Mutating a minibinder against a bacterial Pleckstrin homology domain

The target is a bacterial Pleckstrin homology domain-containing protein from Microbacteriaceae.

Target sequence: MSNRNTLVIDGDLLRVRPRGLDRFWCFRRELAVPLASISEVRVLPKKGVARGLRTLGLDLGFKISGTYYAEGSVNFWNYRAAGPLLAITLAPAQEGFTHLFLSVGDPEELRERIEKARAARR

Starting binder: HKYEYKYLKDGDEAGLIPILGKRLIIAALVPLDLPNGYIKVPIQVNIYELDGDTIKRMVASENFEKEFKKDLVSYKEIVDYAKDLADEVIEKNQ

Here is the predicted structure of the unmutated complex.
Amino acid sequence: MSNRNTLVIDGDLLRVRPRGLDRFWCFRRELAVPLASISEVRVLPKKGVARGLRTLGLDLGFKISGTYYAEGSVNFWNYRAAGPLLAITLAPAQEGFTHLFLSVGDPEELRERIEKARAARR
Amino acid sequence: HKYEYKYLKDGDEAGLIPILGKRLIIAALVPLDLPNGYIKVPIQVNIYELDGDTIKRMVASENFEKEFKKDLVSYKEIVDYAKDLADEVIEKNQ
């Protein structure tokens, strides 16, 4: 499982930090979103997610980093094959992003941890 | 090489990142092992226009790919190839 992002639950925030050189490909060191803005967290196969049009970043097919537009929304990608991705949906959008599509070490464990943190805040 | 590139490495990934005036050039390369004793090196060269410290727009994005025989190529040769490509993309977008 490709681990290209460090996710930290920090009080009311989920902090997403691209690892290594991905900071350059994504043009950011961190994306911090309120837990309250997270409307859905899923683990999806990459094939099930439309990448769309790259507006900023790196696209080598197997590696997708940066800002993408698909189906009416602007989305953040930091993915490297193989394996499923963690898909986080934001309502309202945060920093212009509606969806985050992330490679992480253990997507299901992170999904459960984020869901627990969201429930604790409700 | 025609321009000077700062070389950055992170595991099996690498980048060449120079700033030329108001432009940021990024050449990213990720060598991939193939079963036949070759490596495949996809390279993407992007040119961004800057406004201060921020990216204003993407001027160019070009993809390249080359296979090398693993036991005959050095990492220096791969990096030099990427620099040649970056030079070419910069010259095309003067």

Every structure and change in binding described here is a computational prediction, not an experimental observation.

1. We begin with L8M, in the binder's first strand, which is predicted to be tolerated. Methionine lies against the target's helical residues L21 and F24, just as leucine does, so either hydrophobic side chain seems to serve. With nothing gained, we keep the starting design.

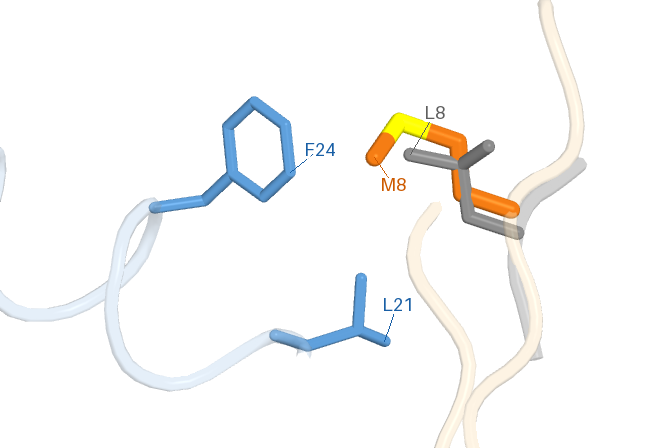
Binder mutation L8M beside target L21 and F24, with the old side chain gray, the new one orange and the target's residues blue. Here and below, any dashes link polar atoms that lie close in one sampled model; the discussion ignores those that don't recur across predictions.

2. L32E, in strand 3, leaves the binder about as likely to bind, by the model. Leucine rests on the target's F62, whereas glutamate only grazes it. Meanwhile binder V30 reaches target K63, which may offset the loss. We again keep the starting design.

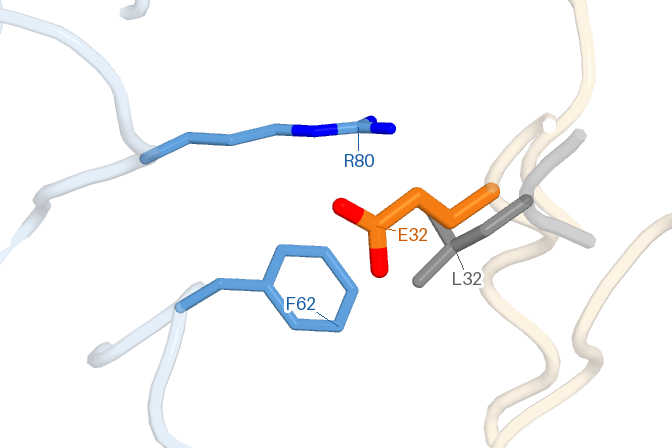
Binder mutation L32E with target F62 and R80.

3. I43A, in strand 4, is predicted to be severely damaging, and the model can no longer place the binder reliably. Isoleucine hardly meets the target's L60, so contacts don't explain this. Perhaps it supports the binder's own fold. It stays.

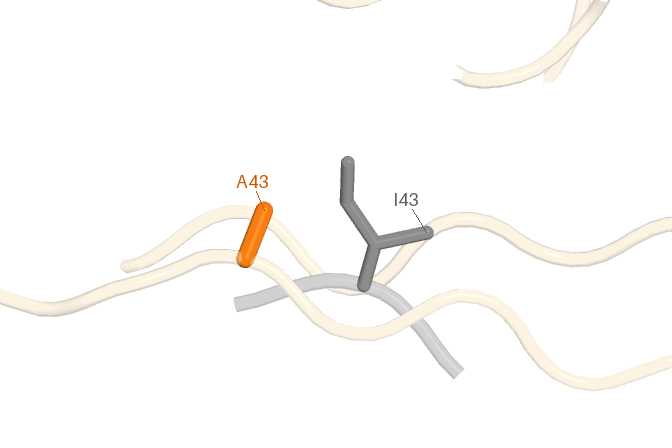
Binder mutation I43A laid onto the earlier design's pose, with no target residue near enough to draw.

4. With D12E, in a binder loop, the variant is less likely to bind, by the model. Aspartate forms a salt bridge with target R80, while glutamate finds no lasting partner. Binder V30 gains target K63, but the binder's L8, D10 and N46 lose their links to target L21, R4 and R54, respectively. The charge is unchanged, so length appears to matter, and we keep aspartate.

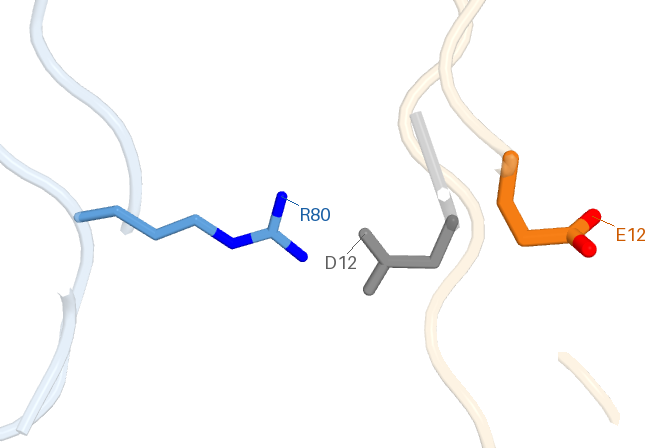
Binder mutation D12E with target R80.

5. Next come D10E and S61A, in strands 1 and 5, a pair predicted to be damaging. Glutamate still sits against target G20 and L21 but gives up the salt bridge to R4. Alanine lacks the hydroxyl with which serine hydrogen-bonds to target R54, and binder N46 and M58 also let go of that arginine. Either mutation could be responsible, and neither is kept.

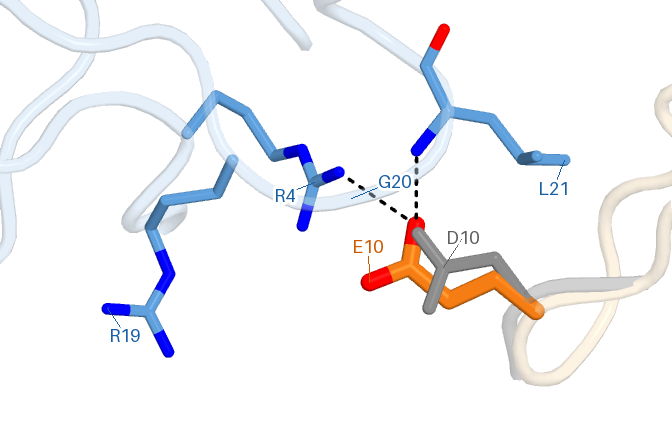
Binder mutation D10E with target R4, R19, G20 and L21.

6. Q44R, in strand 4, makes the binder far less likely to bind, by the model. Glutamine lies against target L58 and hydrogen-bonds to both R54 and the backbone of D59. With arginine, no dependable complex emerges. A longer, positive side chain probably crowds this spot and repels R54, so glutamine remains.

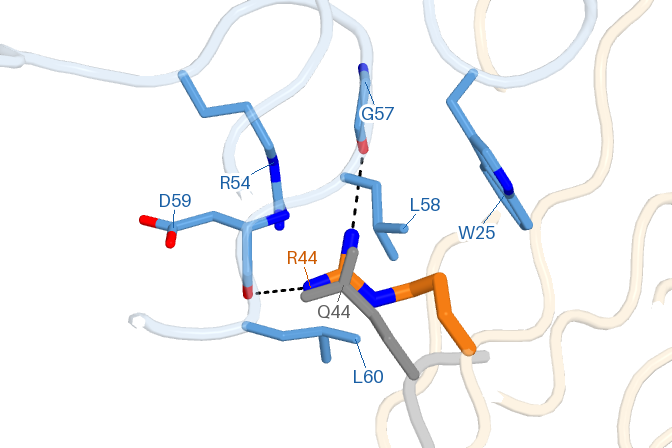
Binder mutation Q44R with target W25, R54, G57, L58, D59 and L60.

7. P42A, on the same strand, is predicted to be advantageous. Alanine touches target L60 and F62, as proline does, but there are shifts nearby. Binder V30 meets target K63, and the backbone of binder P31 hydrogen-bonds to target R80. Less favorably, binder N46 loses target R54, and binder D10 approaches the like-charged target D22. Proline fits poorly in most strands, so removing it may let the sheet settle better. This becomes the best design so far.

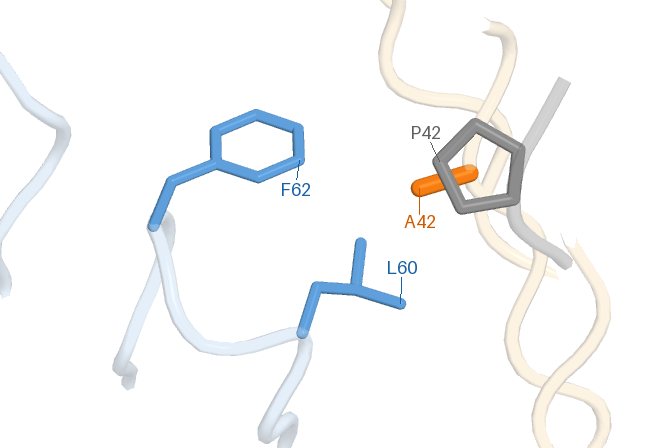
Binder mutation P42A with target L60 and F62.

8. Adding A27D and Q44R is predicted to be highly damaging, leaving the binder's placement uncertain. Binder A27, in strand 3, only brushes target W25, while Q44 again stands to lose its hydrogen bonds. Since Q44R alone has a similar effect, we learn little about A27D. Both are discarded.

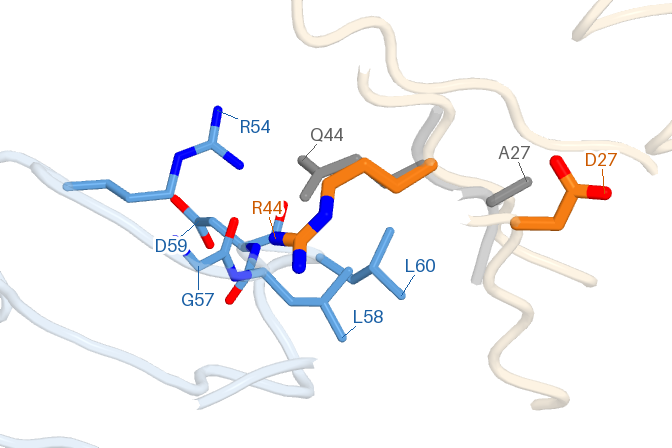
Binder mutations Q44R and A27D laid onto the earlier design's pose, with target R54, G57, L58, D59 and L60.

9. The variant with A27K and Y48F is much less likely to bind, by the model, and again has no trustworthy placement. Binder Y48, in strand 4, lies against target F27 and L56. Phenylalanine keeps the ring but removes the hydroxyl, while lysine puts bulk and charge where a small alanine sits. We cannot separate these effects, and keep neither mutation.

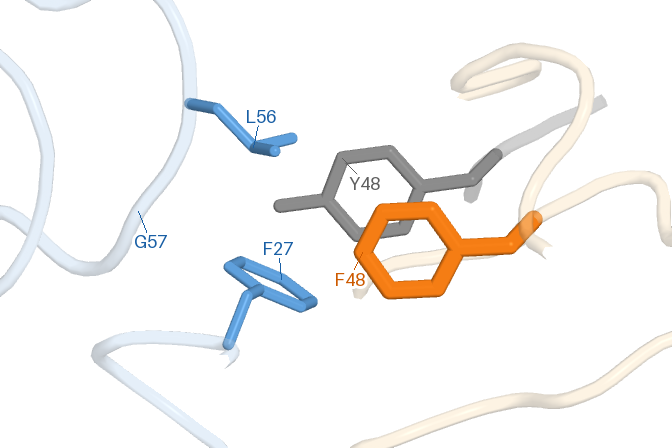
Binder mutation Y48F with target F27, L56 and G57.

10. Combining D12E with A42V is predicted to be damaging. Valine preserves alanine's contacts with target L60 and F62, but glutamate again drops the salt bridge to target R80. Binder E13 and V30 also loosen from target R80 and K63, respectively. D12E could account for the result, so valine's effect remains open. The best design so far is unchanged.

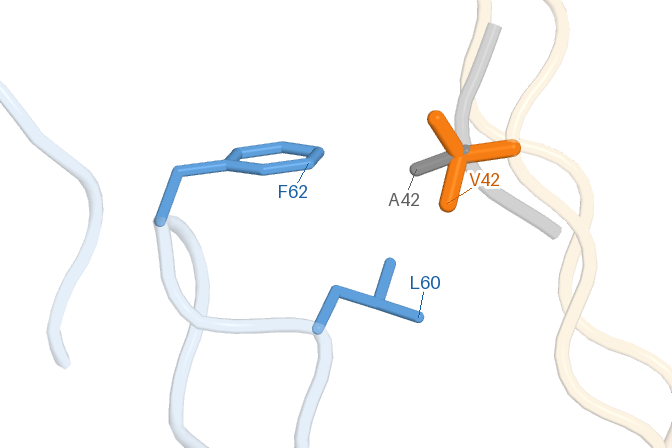
Binder mutation A42V with target L60 and F62.

11. For E13A with Y48F, the prediction is heavy damage. Binder E13, in strand 2, forms salt bridges with target K63 and R80, despite the nearby acidic D22, and alanine forfeits them. Phenylalanine still covers target F27 and L56, while contact with target F24 passes from binder L8 to I26. The lost charge pairing is the likelier cause, though Y48F is not tested alone. We drop both.

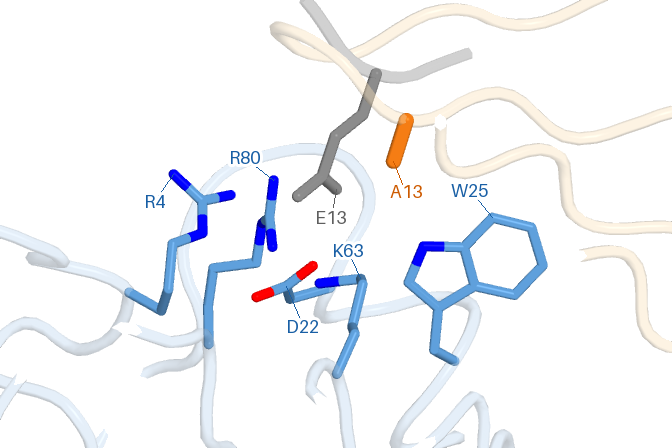
Binder mutation E13A with target R4, D22, W25, K63 and R80.

12. M58Q and N63Y, both in strand 5, together make binding less likely, by the model. Methionine lies along target R54, which glutamine scarcely reaches. Tyrosine exchanges asparagine's hydrogen bond to the backbone of target D59 for contact with L60. Either change may contribute, and we carry neither forward.

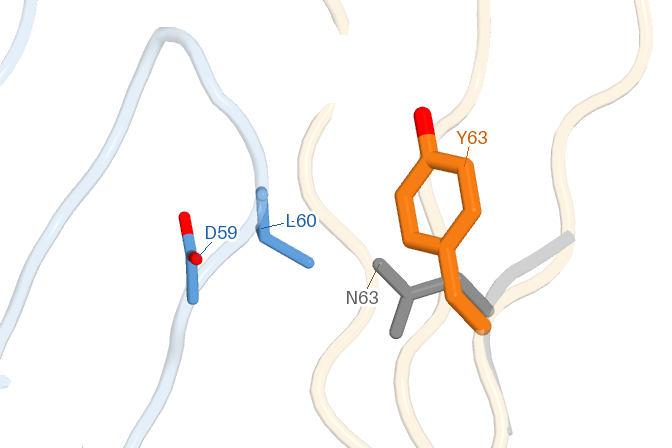
Binder mutation N63Y with target D59 and L60.

13. N63E by itself is predicted to be damaging. The hydrogen bond to the target's D59 backbone disappears, and glutamate makes only a glancing contact. Unlike asparagine, its side chain is a poor donor, and its charge may be unwelcome beside an aspartate. Losing this bond is common to both replacements here, so it plausibly matters. Asparagine stays.

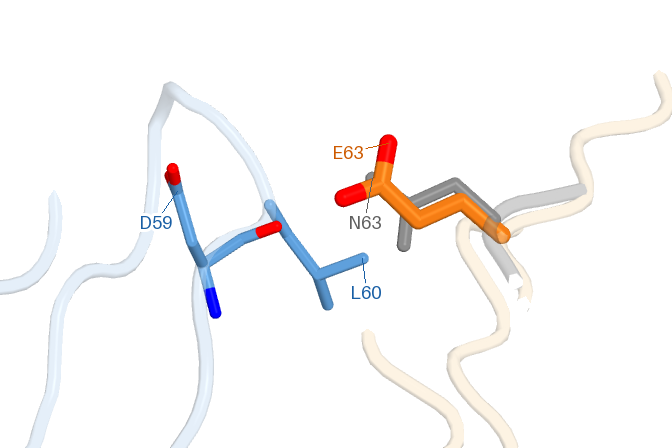
Binder mutation N63E with target D59 and L60.

14. With N46Y, in strand 4, the model finds binding far less likely. Asparagine hydrogen-bonds to the backbone of target G57. Tyrosine instead presses against target F27 and L58, and binder A28 loses touch with L58. The large ring seems to disrupt a close fit, with its hydrophobic contacts a poor trade for the hydrogen bond. We retain asparagine.

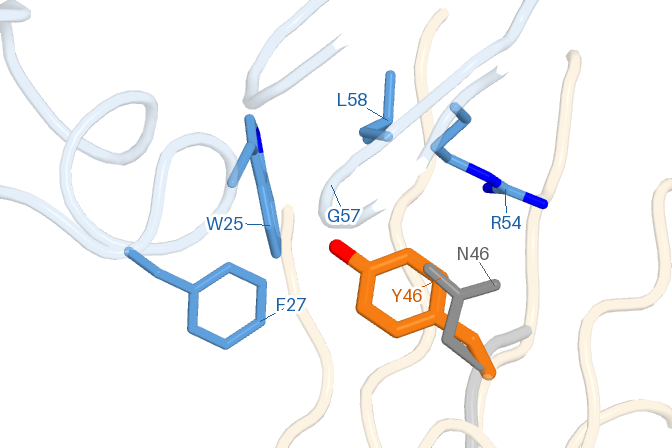
Binder mutation N46Y with target W25, F27, R54, G57 and L58.

15. I17V and P31F, in strands 2 and 3, are jointly predicted to be advantageous. Isoleucine touches target F24 and proline's backbone bonds to target R80, yet neither replacement holds a persistent contact. Binder L24 gains target F27, while binder D10 loses target R4, G20 and its hydrogen bond to the L21 backbone. These contacts don't explain the improvement. Removing another strand proline might help, but we cannot credit either mutation alone. Both join P42A in the best design so far.

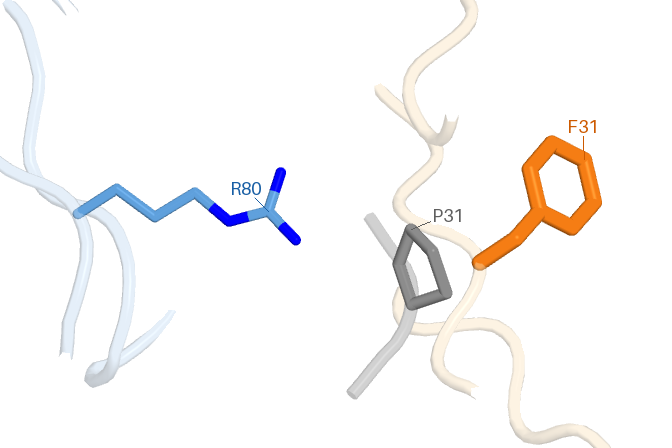
Binder mutation P31F with target R80.

16. V59L, in strand 5, is tolerated, according to the prediction. Neither side chain engages the target consistently, and binder L24 loses target F27 at no evident cost. We stay with valine.

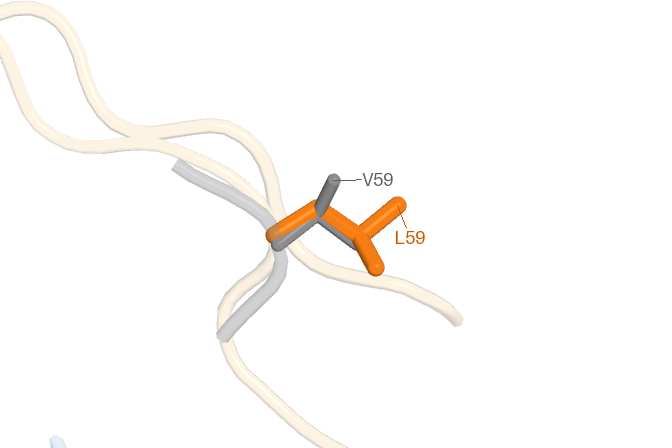
Binder mutation V59L, with no target residue near enough to draw.

17. We return to L32E, which is now predicted to be damaging. Glutamate leaves target F62 altogether, and binder L24 slips off target F27. The contact that binder V30 gains in the second variant is not gained here, which may be why the same mutation now costs something. Leucine is retained.

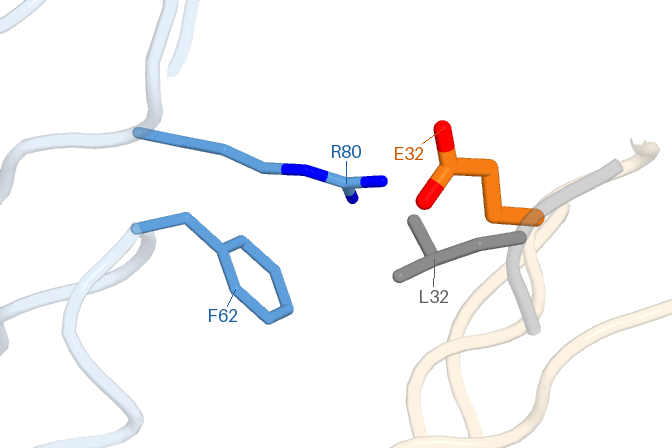
Binder mutation L32E with target F62 and R80.

The best design overall carries I17V, P31F and P42A. It is predicted to be far more likely to bind than the starting design, and the model is confident of its interface.

Final binder: HKYEYKYLKDGDEAGLVPILGKRLIIAALVFLDLPNGYIKVAIQVNIYELDGDTIKRMVASENFEKEFKKDLVSYKEIVDYAKDLADEVIEKNQ

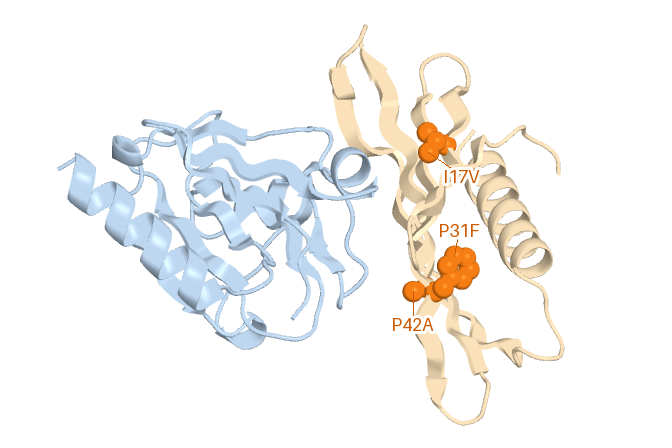
The final complex, with the target pale blue, the binder pale orange and the side chains that differ from the start as orange spheres.

So what does this target want? The predictions favor a sheet that covers its hydrophobic residues. Binder L8 meets target L21 and F24, binder I26 and A28 cover target W25, and binder Y48 and I55 cover target F27 and L56. Around target F62 sit binder V30, L32 and A42, with leucine the safer choice over glutamate at 32 and alanine preferred to proline at 42.

The predictions also favor precise polar partners. Neutral amides at binder Q44, N46 and N63 hydrogen-bond to the target backbone at G57 and D59, while binder Q44 and S61 hold target R54. Acids suit the basic patch: the short binder D12 pairs with target R80, and binder E13 with target R4, K63 and R80.

By the model, the things to avoid in the binder are arginine at 44, tyrosine at 46, glutamate at 12 or 63, and probably loss of the acid at 13. Binder I43 is also worth keeping, though it has almost no contact with the target.